The binder covers a patch on a histidine kinase from Sphingomonadales, where the greasy face of a helix lies beside a stretch of loop.

Target sequence: MIPSRPILVYEQDRSVLASLKFALTLEGYCVLDGTSAQADPRRAACLIIEQRYGSGDGLGHLKQLRASGCSAPAVLLATNPTRAIRDRADAAGITLVEKPLLTDDLTRALRSVVRQQEAA

The binder is a nanobody, with three variable loops (CDR1, CDR2 and CDR3) on a framework.

Starting sequence: QVKLQESGGGLVQPGGSLRLSCASSVPLDSNIIMGWYRQAPGKQRELVAGINGDRTTKYADSVKGRFTISRDDAKNTVFLQMNSLTTEDTAVYYCNAFELGPDYILQYWGQGTQVTVSS

Predicted complex (target, then binder):
Amino acid sequence: MIPSRPILVYEQDRSVLASLKFALTLEGYCVLDGTSAQADPRRAACLIIEQRYGSGDGLGHLKQLRASGCSAPAVLLATNPTRAIRDRADAAGITLVEKPLLTDDLTRALRSVVRQQEAA
Amino acid sequence: QVKLQESGGGLVQPGGSLRLSCASSVPLDSNIIMGWYRQAPGKQRELVAGINGDRTTKYADSVKGRFTISRDDAKNTVFLQMNSLTTEDTAVYYCNAFELGPDYILQYWGQGTQVTVSS
Repeated sequence: MIPSRPILVYEQDRSVLASLKFALTLEGYCVLDGTSAQADPRRAACLIIEQRYGSGDGLGHLKQLRASGCSAPAVLLATNPTRAIRDRADAAGITLVEKPLLTDDLTRALRSVVRQQEAA
Repeated sequence: QVKLQESGGGLVQPGGSLRLSCASSVPLDSNIIMGWYRQAPGKQRELVAGINGDRTTKYADSVKGRFTISRDDAKNTVFLQMNSLTTEDTAVYYCNAFELGPDYILQYWGQGTQVTVSS
């Protein structure tokens, strides 16, 4: 049930990145830092992108990855998301998960997204 | 070959306690995540608890407040203290280790130890 392709995480806060890798690894996912030399977005099972990643626009980073040939499904992580961010995520058809991660919302989103890709 | 060996399982009455131990032949350092999983008859294996190299922990909701995971890296051992046991905790408990590299994850399983909670 666990995909052989990695989940790539785009998160600049190293403490949050470590917590994400820990939690997702325990659930059986292969998880890599998206900036790793071995991270290939074209081979990812899913992207997890923090809303302020890179120059402060995680959805903009996703757009750049799409332009370079990445078709993997994506999940946006956000703290106190604005209505504009919610509307952009909804319009893009990607799941938004709010931080702090006090529930298993991220795991549920990943199971849905990864299972749909395997069936396709 | 990496070996994980569990001990401490057995028969216990409801409300009782057990302490599971897992000895690792792999040195437990900062890139090793240790965990306990369980599988009851007819059910899928589920996470019970995990502990990172920095000692951050994660617990299944069903065991929070009752179970405590800990690790002693000098002894290459991880523990699960199980208090206030109920019959719902009856399962085979597996020790698990994840070795995290820059571009890989390796996973190791123990053989399991039976925990039976019965009056």

Residues are numbered sequentially along each chain, without an antibody numbering scheme. All structures and effects here come from computation, and none is measured in an experiment.

At the start, the binder's I33, L47, N52, T56, K58 and F98 gather around the target helix at F22, A23, T25 and L26. Binder Y37 hydrogen-bonds to the backbone of target L26, while binder D103 and I105 meet target Q38 and C30. Each mutant is compared with the parent sequence, the best design so far.

## Position 57

Problem: What happens when the binder changes from T to R at position 57, in CDR2?

Solution: Predicted affinity stays about level. Threonine and arginine both only graze target F22, so the added length and charge seem to find no partner. The parent sequence stays.

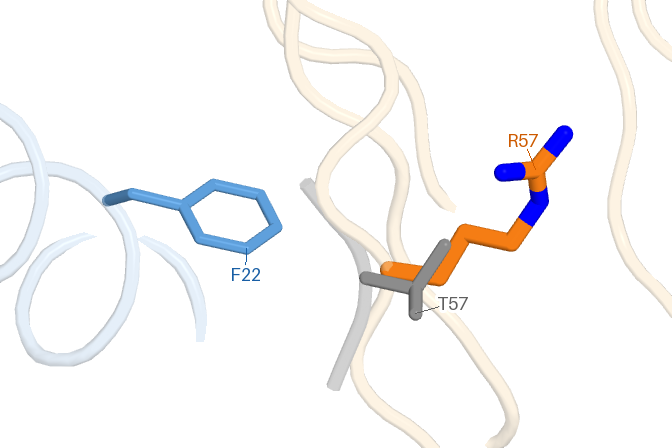
T to R at position 57 beside target F22, with the old side chain gray, the new one orange and target residues blue. Dashes in these pictures mark polar contacts in a single prediction; the text goes by what most predictions agree on, which may be fewer bonds.

## Position 51

Problem: How does I to F at position 51, also in CDR2, fare?

Solution: The modelled interface deteriorates sharply, and the mutant cannot be placed reliably. I51 hardly reaches target F22. This position usually faces a nanobody's core, where a bulky ring could distort the loop. The change is dropped.

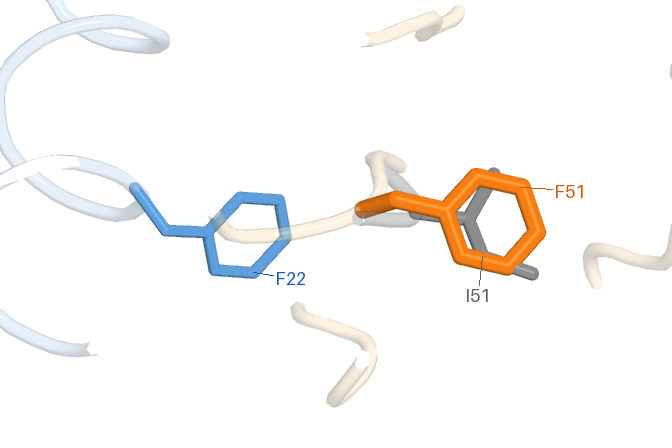
I to F at position 51 near target F22, with the mutant laid onto the earlier pose.

## Positions 58 and 100

Problem: What follows from K to L at position 58 in CDR2, with L to S at position 100 in CDR3?

Solution: The mutant is predicted to bind more tightly and becomes the parent sequence. Leucine meets target F22, A23 and L26 as lysine did, plausibly suiting them better because it brings no charge. S100 gives up a faint touch on target T25.

The binder also shifts: its P102 settles against target L32 and Q38, and its D103 trades Q38 for a hydrogen bond between its own backbone and that of target S4. Neither change can be credited alone.

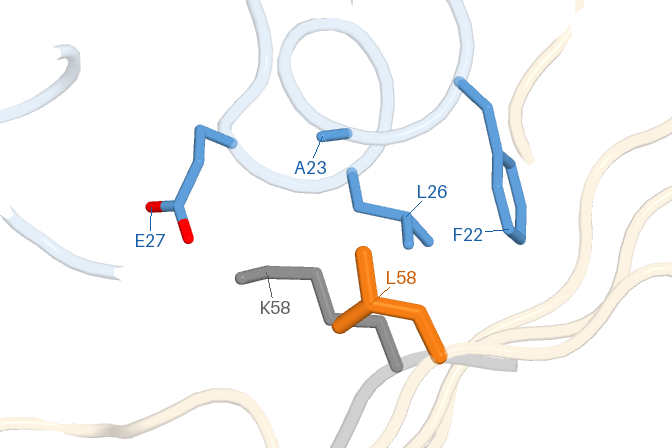
K to L at position 58 among target F22, A23, L26 and E27.

## Positions 32 and 52

Problem: What comes of I to T at position 32 in CDR1, with N to Q at position 52 in CDR2?

Solution: The modelled interaction gets stronger, and both changes join the parent sequence. Position 32 makes no lasting target contact either way, while the longer glutamine lies against target F22 as asparagine did. Binder I105 exchanges a backbone hydrogen bond with target I2 for contact with Y29 and C30. That resettling may help, but which change drives it is unclear.

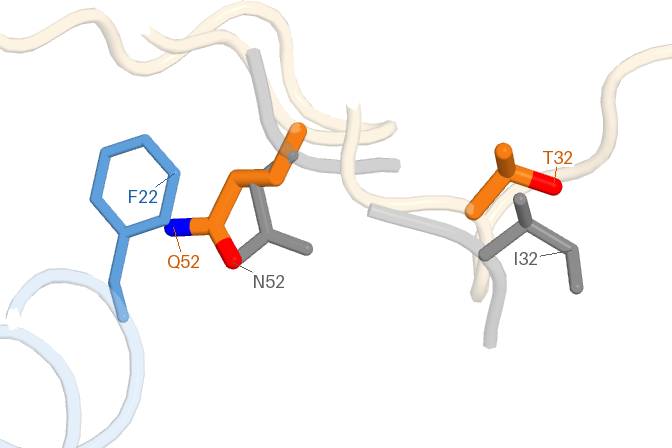
N to Q at position 52 and I to T at position 32, with target F22.

## Position 104

Problem: How does the binder respond to Y to N at position 104, in CDR3?

Solution: Predicted affinity falls, so tyrosine stays. It brushes target S4 and C30; asparagine brushes these and P3, while binder P102 loses target L32. Such light contacts explain little, though the large ring may help shape the loop.

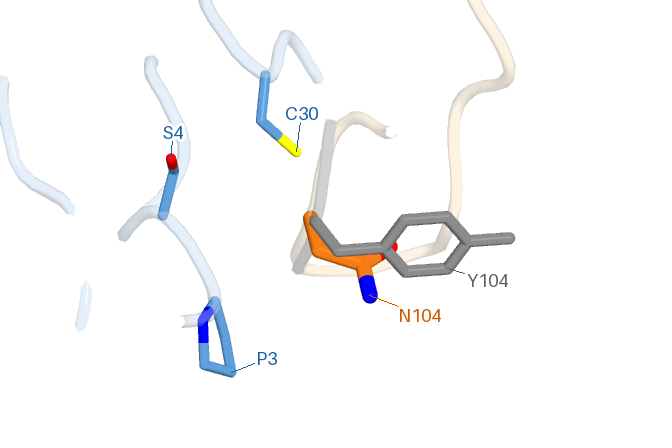
Y to N at position 104 near target P3, S4 and C30.

## Position 103

Problem: What does D to G at position 103, in CDR3, do?

Solution: The modelled interaction is essentially unchanged, and the parent sequence stays. The backbone hydrogen bond to target S4 gives way to glancing contact with P3, S4 and C30, and binder L106 leaves target M1. Neither the acidic side chain nor those two contacts appear essential.

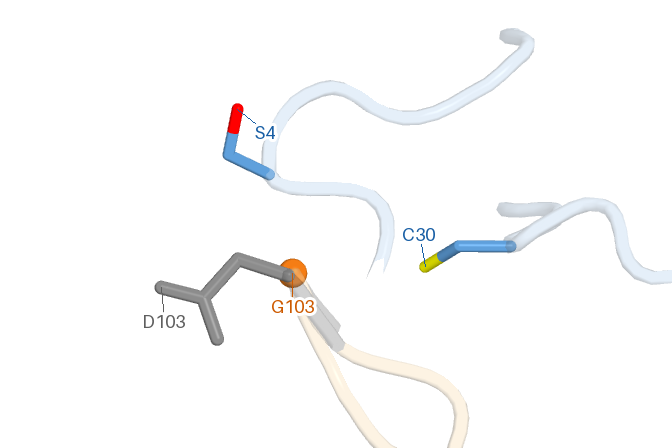
D to G at position 103 near target S4 and C30.

## Positions 33 and 58

Problem: What results from I to N at position 33 in CDR1, with L to D at position 58?

Solution: The mutant is predicted to bind far more weakly, with no dependable placement, and is discarded. In the parent sequence, both residues cover target F22 and L26, with I33 also reaching T25 and L58 reaching A23. An amide and a carboxylate are probably costly to bury there, though their shares are unknown.

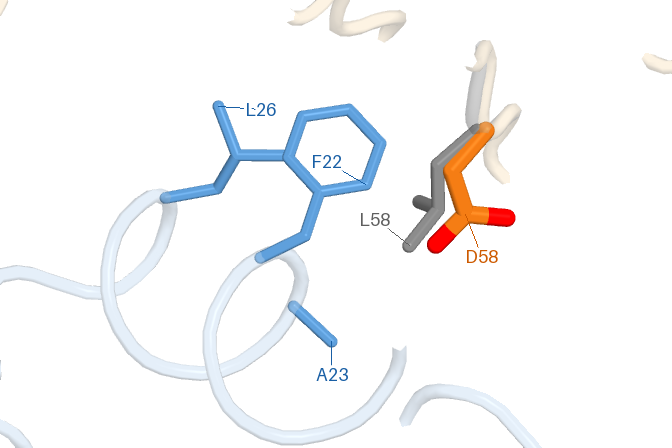
L to D at position 58 by target F22, A23 and L26, with the mutant laid onto the earlier pose.

## Positions 50 and 102

Problem: How do G to P at position 50 in CDR2 and P to V at position 102 in CDR3 fare together?

Solution: Predicted affinity falls steeply, no convincing complex emerges, and neither change is kept. G50 sits just within reach of target F22 and L26, where proline could crowd the helix or strain the binder's backbone. Valine also replaces the rigid ring that rests against target L32 and Q38, so either change could contribute.

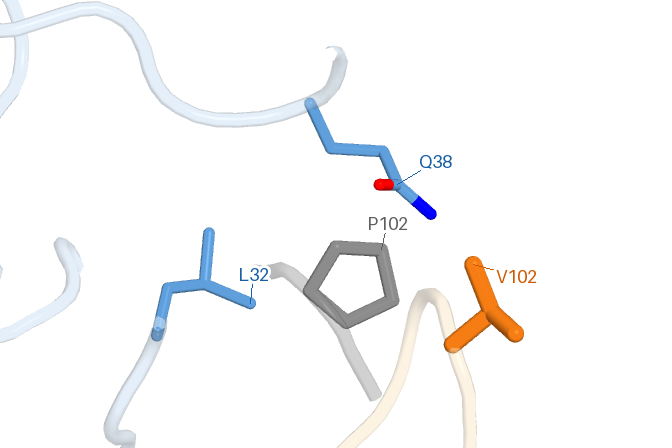
P to V at position 102 by target L32 and Q38, with the mutant laid onto the earlier pose.

## Positions 58 and 106

Problem: What happens with L to V at position 58 and L to D at position 106, in CDR3?

Solution: The modelled interaction gets much weaker, leaving the binder's placement uncertain. Valine may be too short to cover target F22, A23 and L26, and aspartate puts a charge where leucine met the nonpolar side chain of target M1. Both leucines stay.

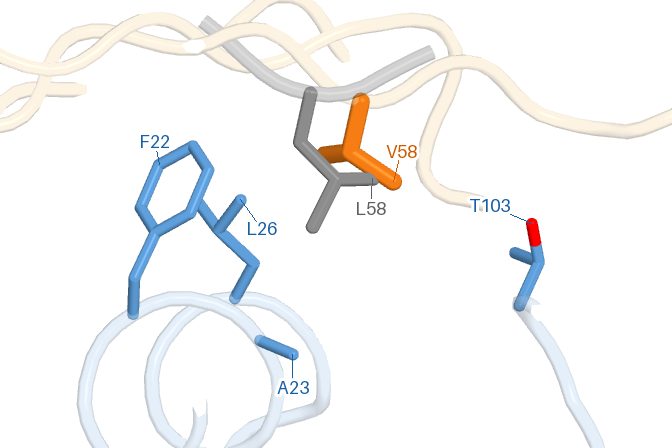
L to V at position 58 with target F22, A23, L26 and T103.

## Positions 58 and 104

Problem: What follows from L to K at position 58, with Y to F at position 104?

Solution: The modelled interface deteriorates, and the parent sequence stands. Lysine keeps leucine's partners, target F22, A23 and L26. F104 now leans on target M1, while binder I105 loses Y29 and C30 and regains its backbone bond to I2. The result fits a preference for leucine at 58, although the change at 104 could also matter.

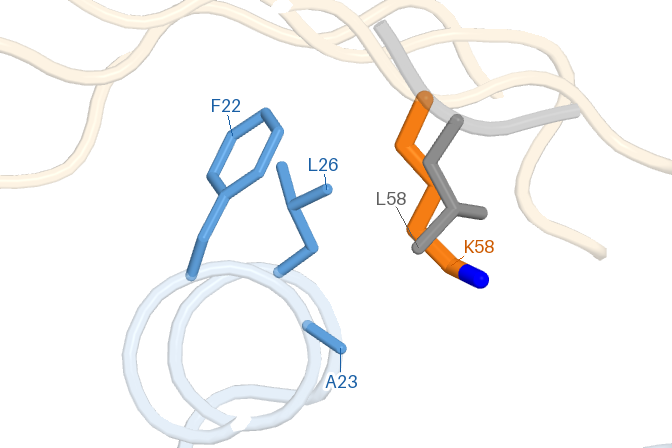
L to K at position 58 against target F22, A23 and L26.

## Positions 50 and 103

Problem: What comes of G to A at position 50, with D to N at position 103?

Solution: Predicted affinity drops heavily, the model finds no trustworthy arrangement, and the mutant is set aside. Asparagine could in principle keep the backbone bond to target S4, and position 103 tolerates glycine. Suspicion therefore falls on position 50, where even a methyl group may not fit beside target F22 and L26.

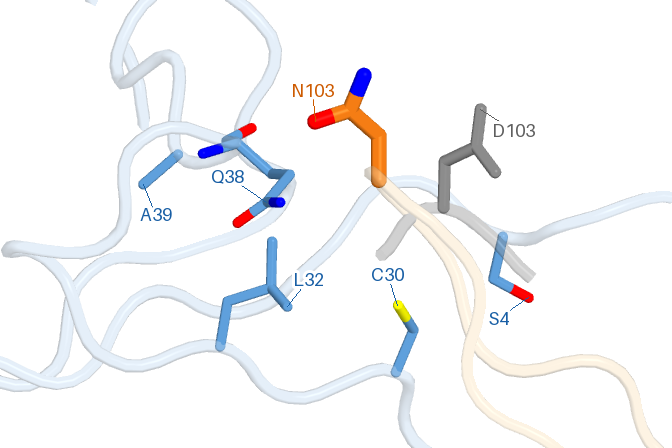
D to N at position 103 with target S4, C30, L32, Q38 and A39.

## Position 102

Problem: How does P to L at position 102 fare?

Solution: The mutant is predicted to bind about as tightly as the parent sequence, which is retained. Leucine keeps target Q38 and loses L32. Proline's ring thus seems dispensable, which points toward position 50 in the earlier pairing with valine.

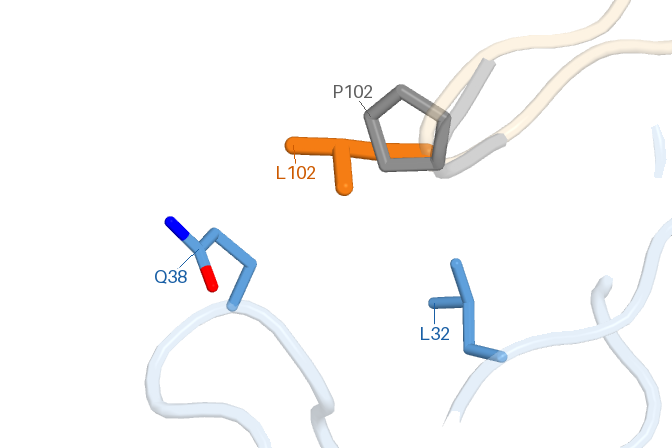
P to L at position 102 beside target L32 and Q38.

## Positions 50 and 57

Problem: What results from G to V at position 50, with T to M at position 57?

Solution: The modelled interface deteriorates badly, with no credible placement, and both changes are dropped. Position 57 only skims target F22 and accepts arginine. A branched side chain at 50, crowding target F22 and L26, is the likelier cause, though methionine is not cleared.

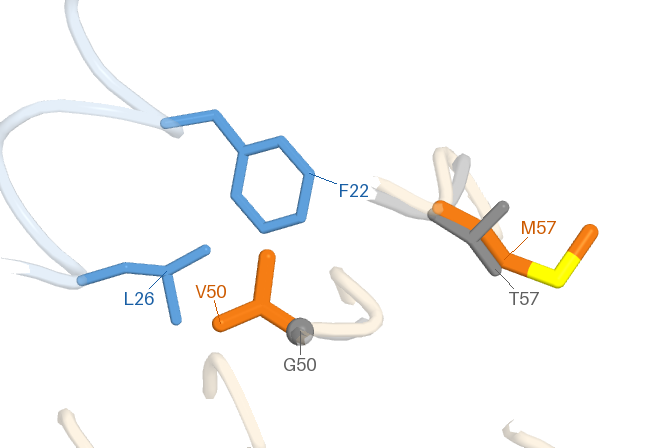
G to V at position 50 and T to M at position 57 near target F22 and L26, with the mutant laid onto the earlier pose.

## Positions 50 and 105

Problem: What happens with G to N at position 50 and I to M at position 105, in CDR3?

Solution: The mutant is predicted to bind much more weakly and is not kept. The binder lands elsewhere: N50 hydrogen-bonds to the backbone of target A67, and M105 meets target L62 and K63 instead of G28, Y29 and C30. These new contacts appear a poor substitute, and again a side chain at 50 may be obstructing the original site.

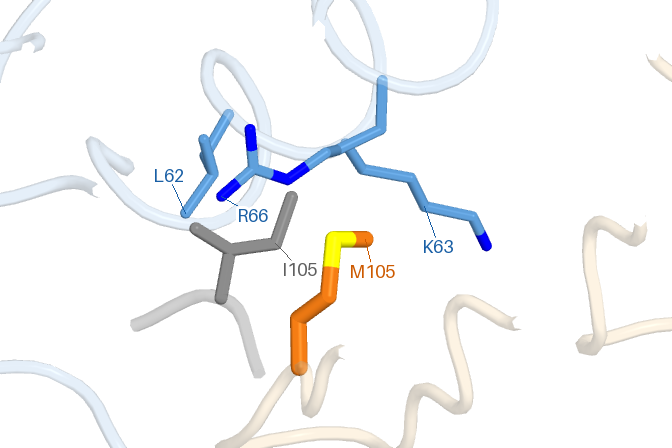
I to M at position 105 near target L62, K63 and R66, with the old binder laid onto the new pose.

## Position 33

Problem: What does I to L at position 33 do?

Solution: The modelled interaction gets weaker, so isoleucine remains. Leucine still reaches target F22, T25 and L26, but binder I105 loses target Y29 and C30. The two side chains are isomers, suggesting that the position of the branch affects how the binder seats.

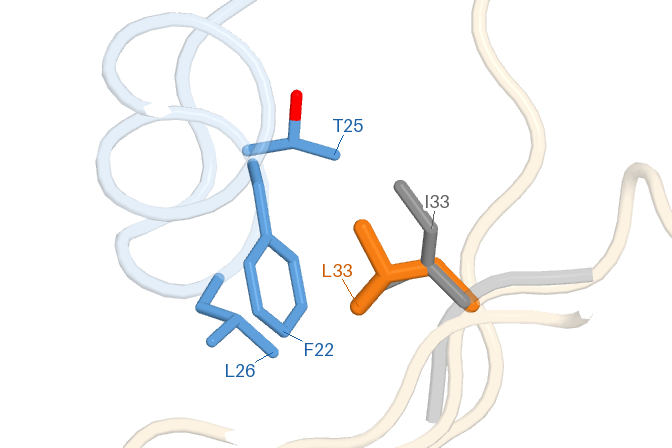
I to L at position 33 against target F22, T25 and L26.

## Positions 57 and 105

Problem: How does T to M at position 57 fare with I to Y at position 105?

Solution: Predicted affinity falls a long way, and the parent sequence stays. M57 grazes target F22 as threonine does, while Y105 keeps only C30 from the target's G28 to C30 loop. The binder shifts, its P102 losing target L32 and Q38 and its D103 losing the bond to S4. The larger ring may push CDR3 out of place, but it is not tested alone.

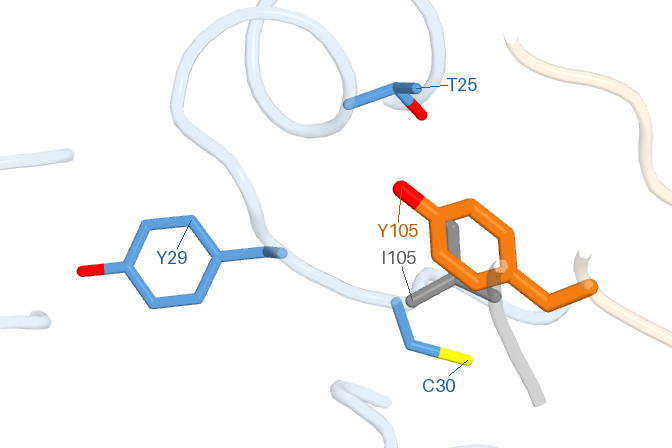
I to Y at position 105 near target T25, Y29 and C30, with the old binder laid onto the new pose.

## Position 56

Problem: What follows from T to L at position 56, in CDR2?

Solution: The modelled interface improves, and leucine enters the parent sequence. Threonine touches only target F22, whereas leucine also reaches A18, one helical turn away. The wider nonpolar cover probably outweighs binder I105's loss of target Y29.

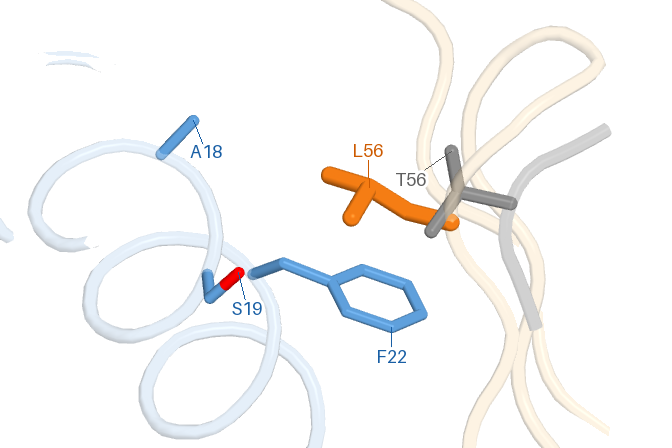
T to L at position 56 beside target A18, S19 and F22.

## Positions 52 and 56

Problem: What comes of Q to D at position 52, with L to F at position 56?

Solution: The modelled interaction gets far weaker, and both changes are rejected. D52 still meets target F22 but brings a negative charge to its ring. F56 loses target A18 and scarcely reaches F22, perhaps because a flat, rigid ring fits less well than leucine. Either could account for the decline.

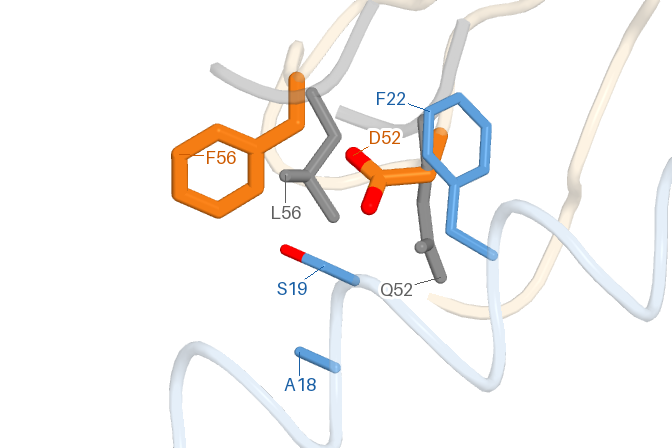
L to F at position 56 and Q to D at position 52, with target A18, S19 and F22.

## What this target wants

The best design carries I to T at position 32, N to Q at position 52, T to L at position 56, K to L at position 58 and L to S at position 100. It is predicted to bind far more tightly than the start, and its interface is modelled with confidence.

Final sequence: QVKLQESGGGLVQPGGSLRLSCASSVPLDSNTIMGWYRQAPGKQRELVAGIQGDRLTLYADSVKGRFTISRDDAKNTVFLQMNSLTTEDTAVYYCNAFESGPDYILQYWGQGTQVTVSS

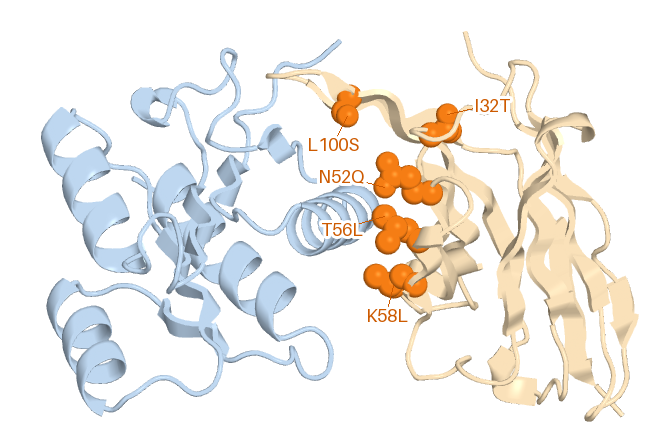
The whole final complex, with the target pale blue, the binder pale orange and side chains that differ from the start as orange spheres.

The predictions favor close, uncharged cover of the target helix around F22 and L26. On the binder, that means isoleucine at 33, leucines at 56 and 58, and a neutral glutamine at 52. Binder L47, F98 and the hydrogen-bonding Y37 complete this patch, though they are never varied.

In CDR3, the predictions favor isoleucine at 105 against target G28 and C30, and tyrosine at 104, which finally joins L106 against target M1. Positions 57, 102 and 103 each tolerate at least one very different residue.

The predictions argue against a bulky ring at 51 and against replacing G50, although every change at 50 comes paired with another. With the same caution, they disfavor charge at 52, 58 or 106, a polar residue at 33, and aromatic rings at 56 or 105.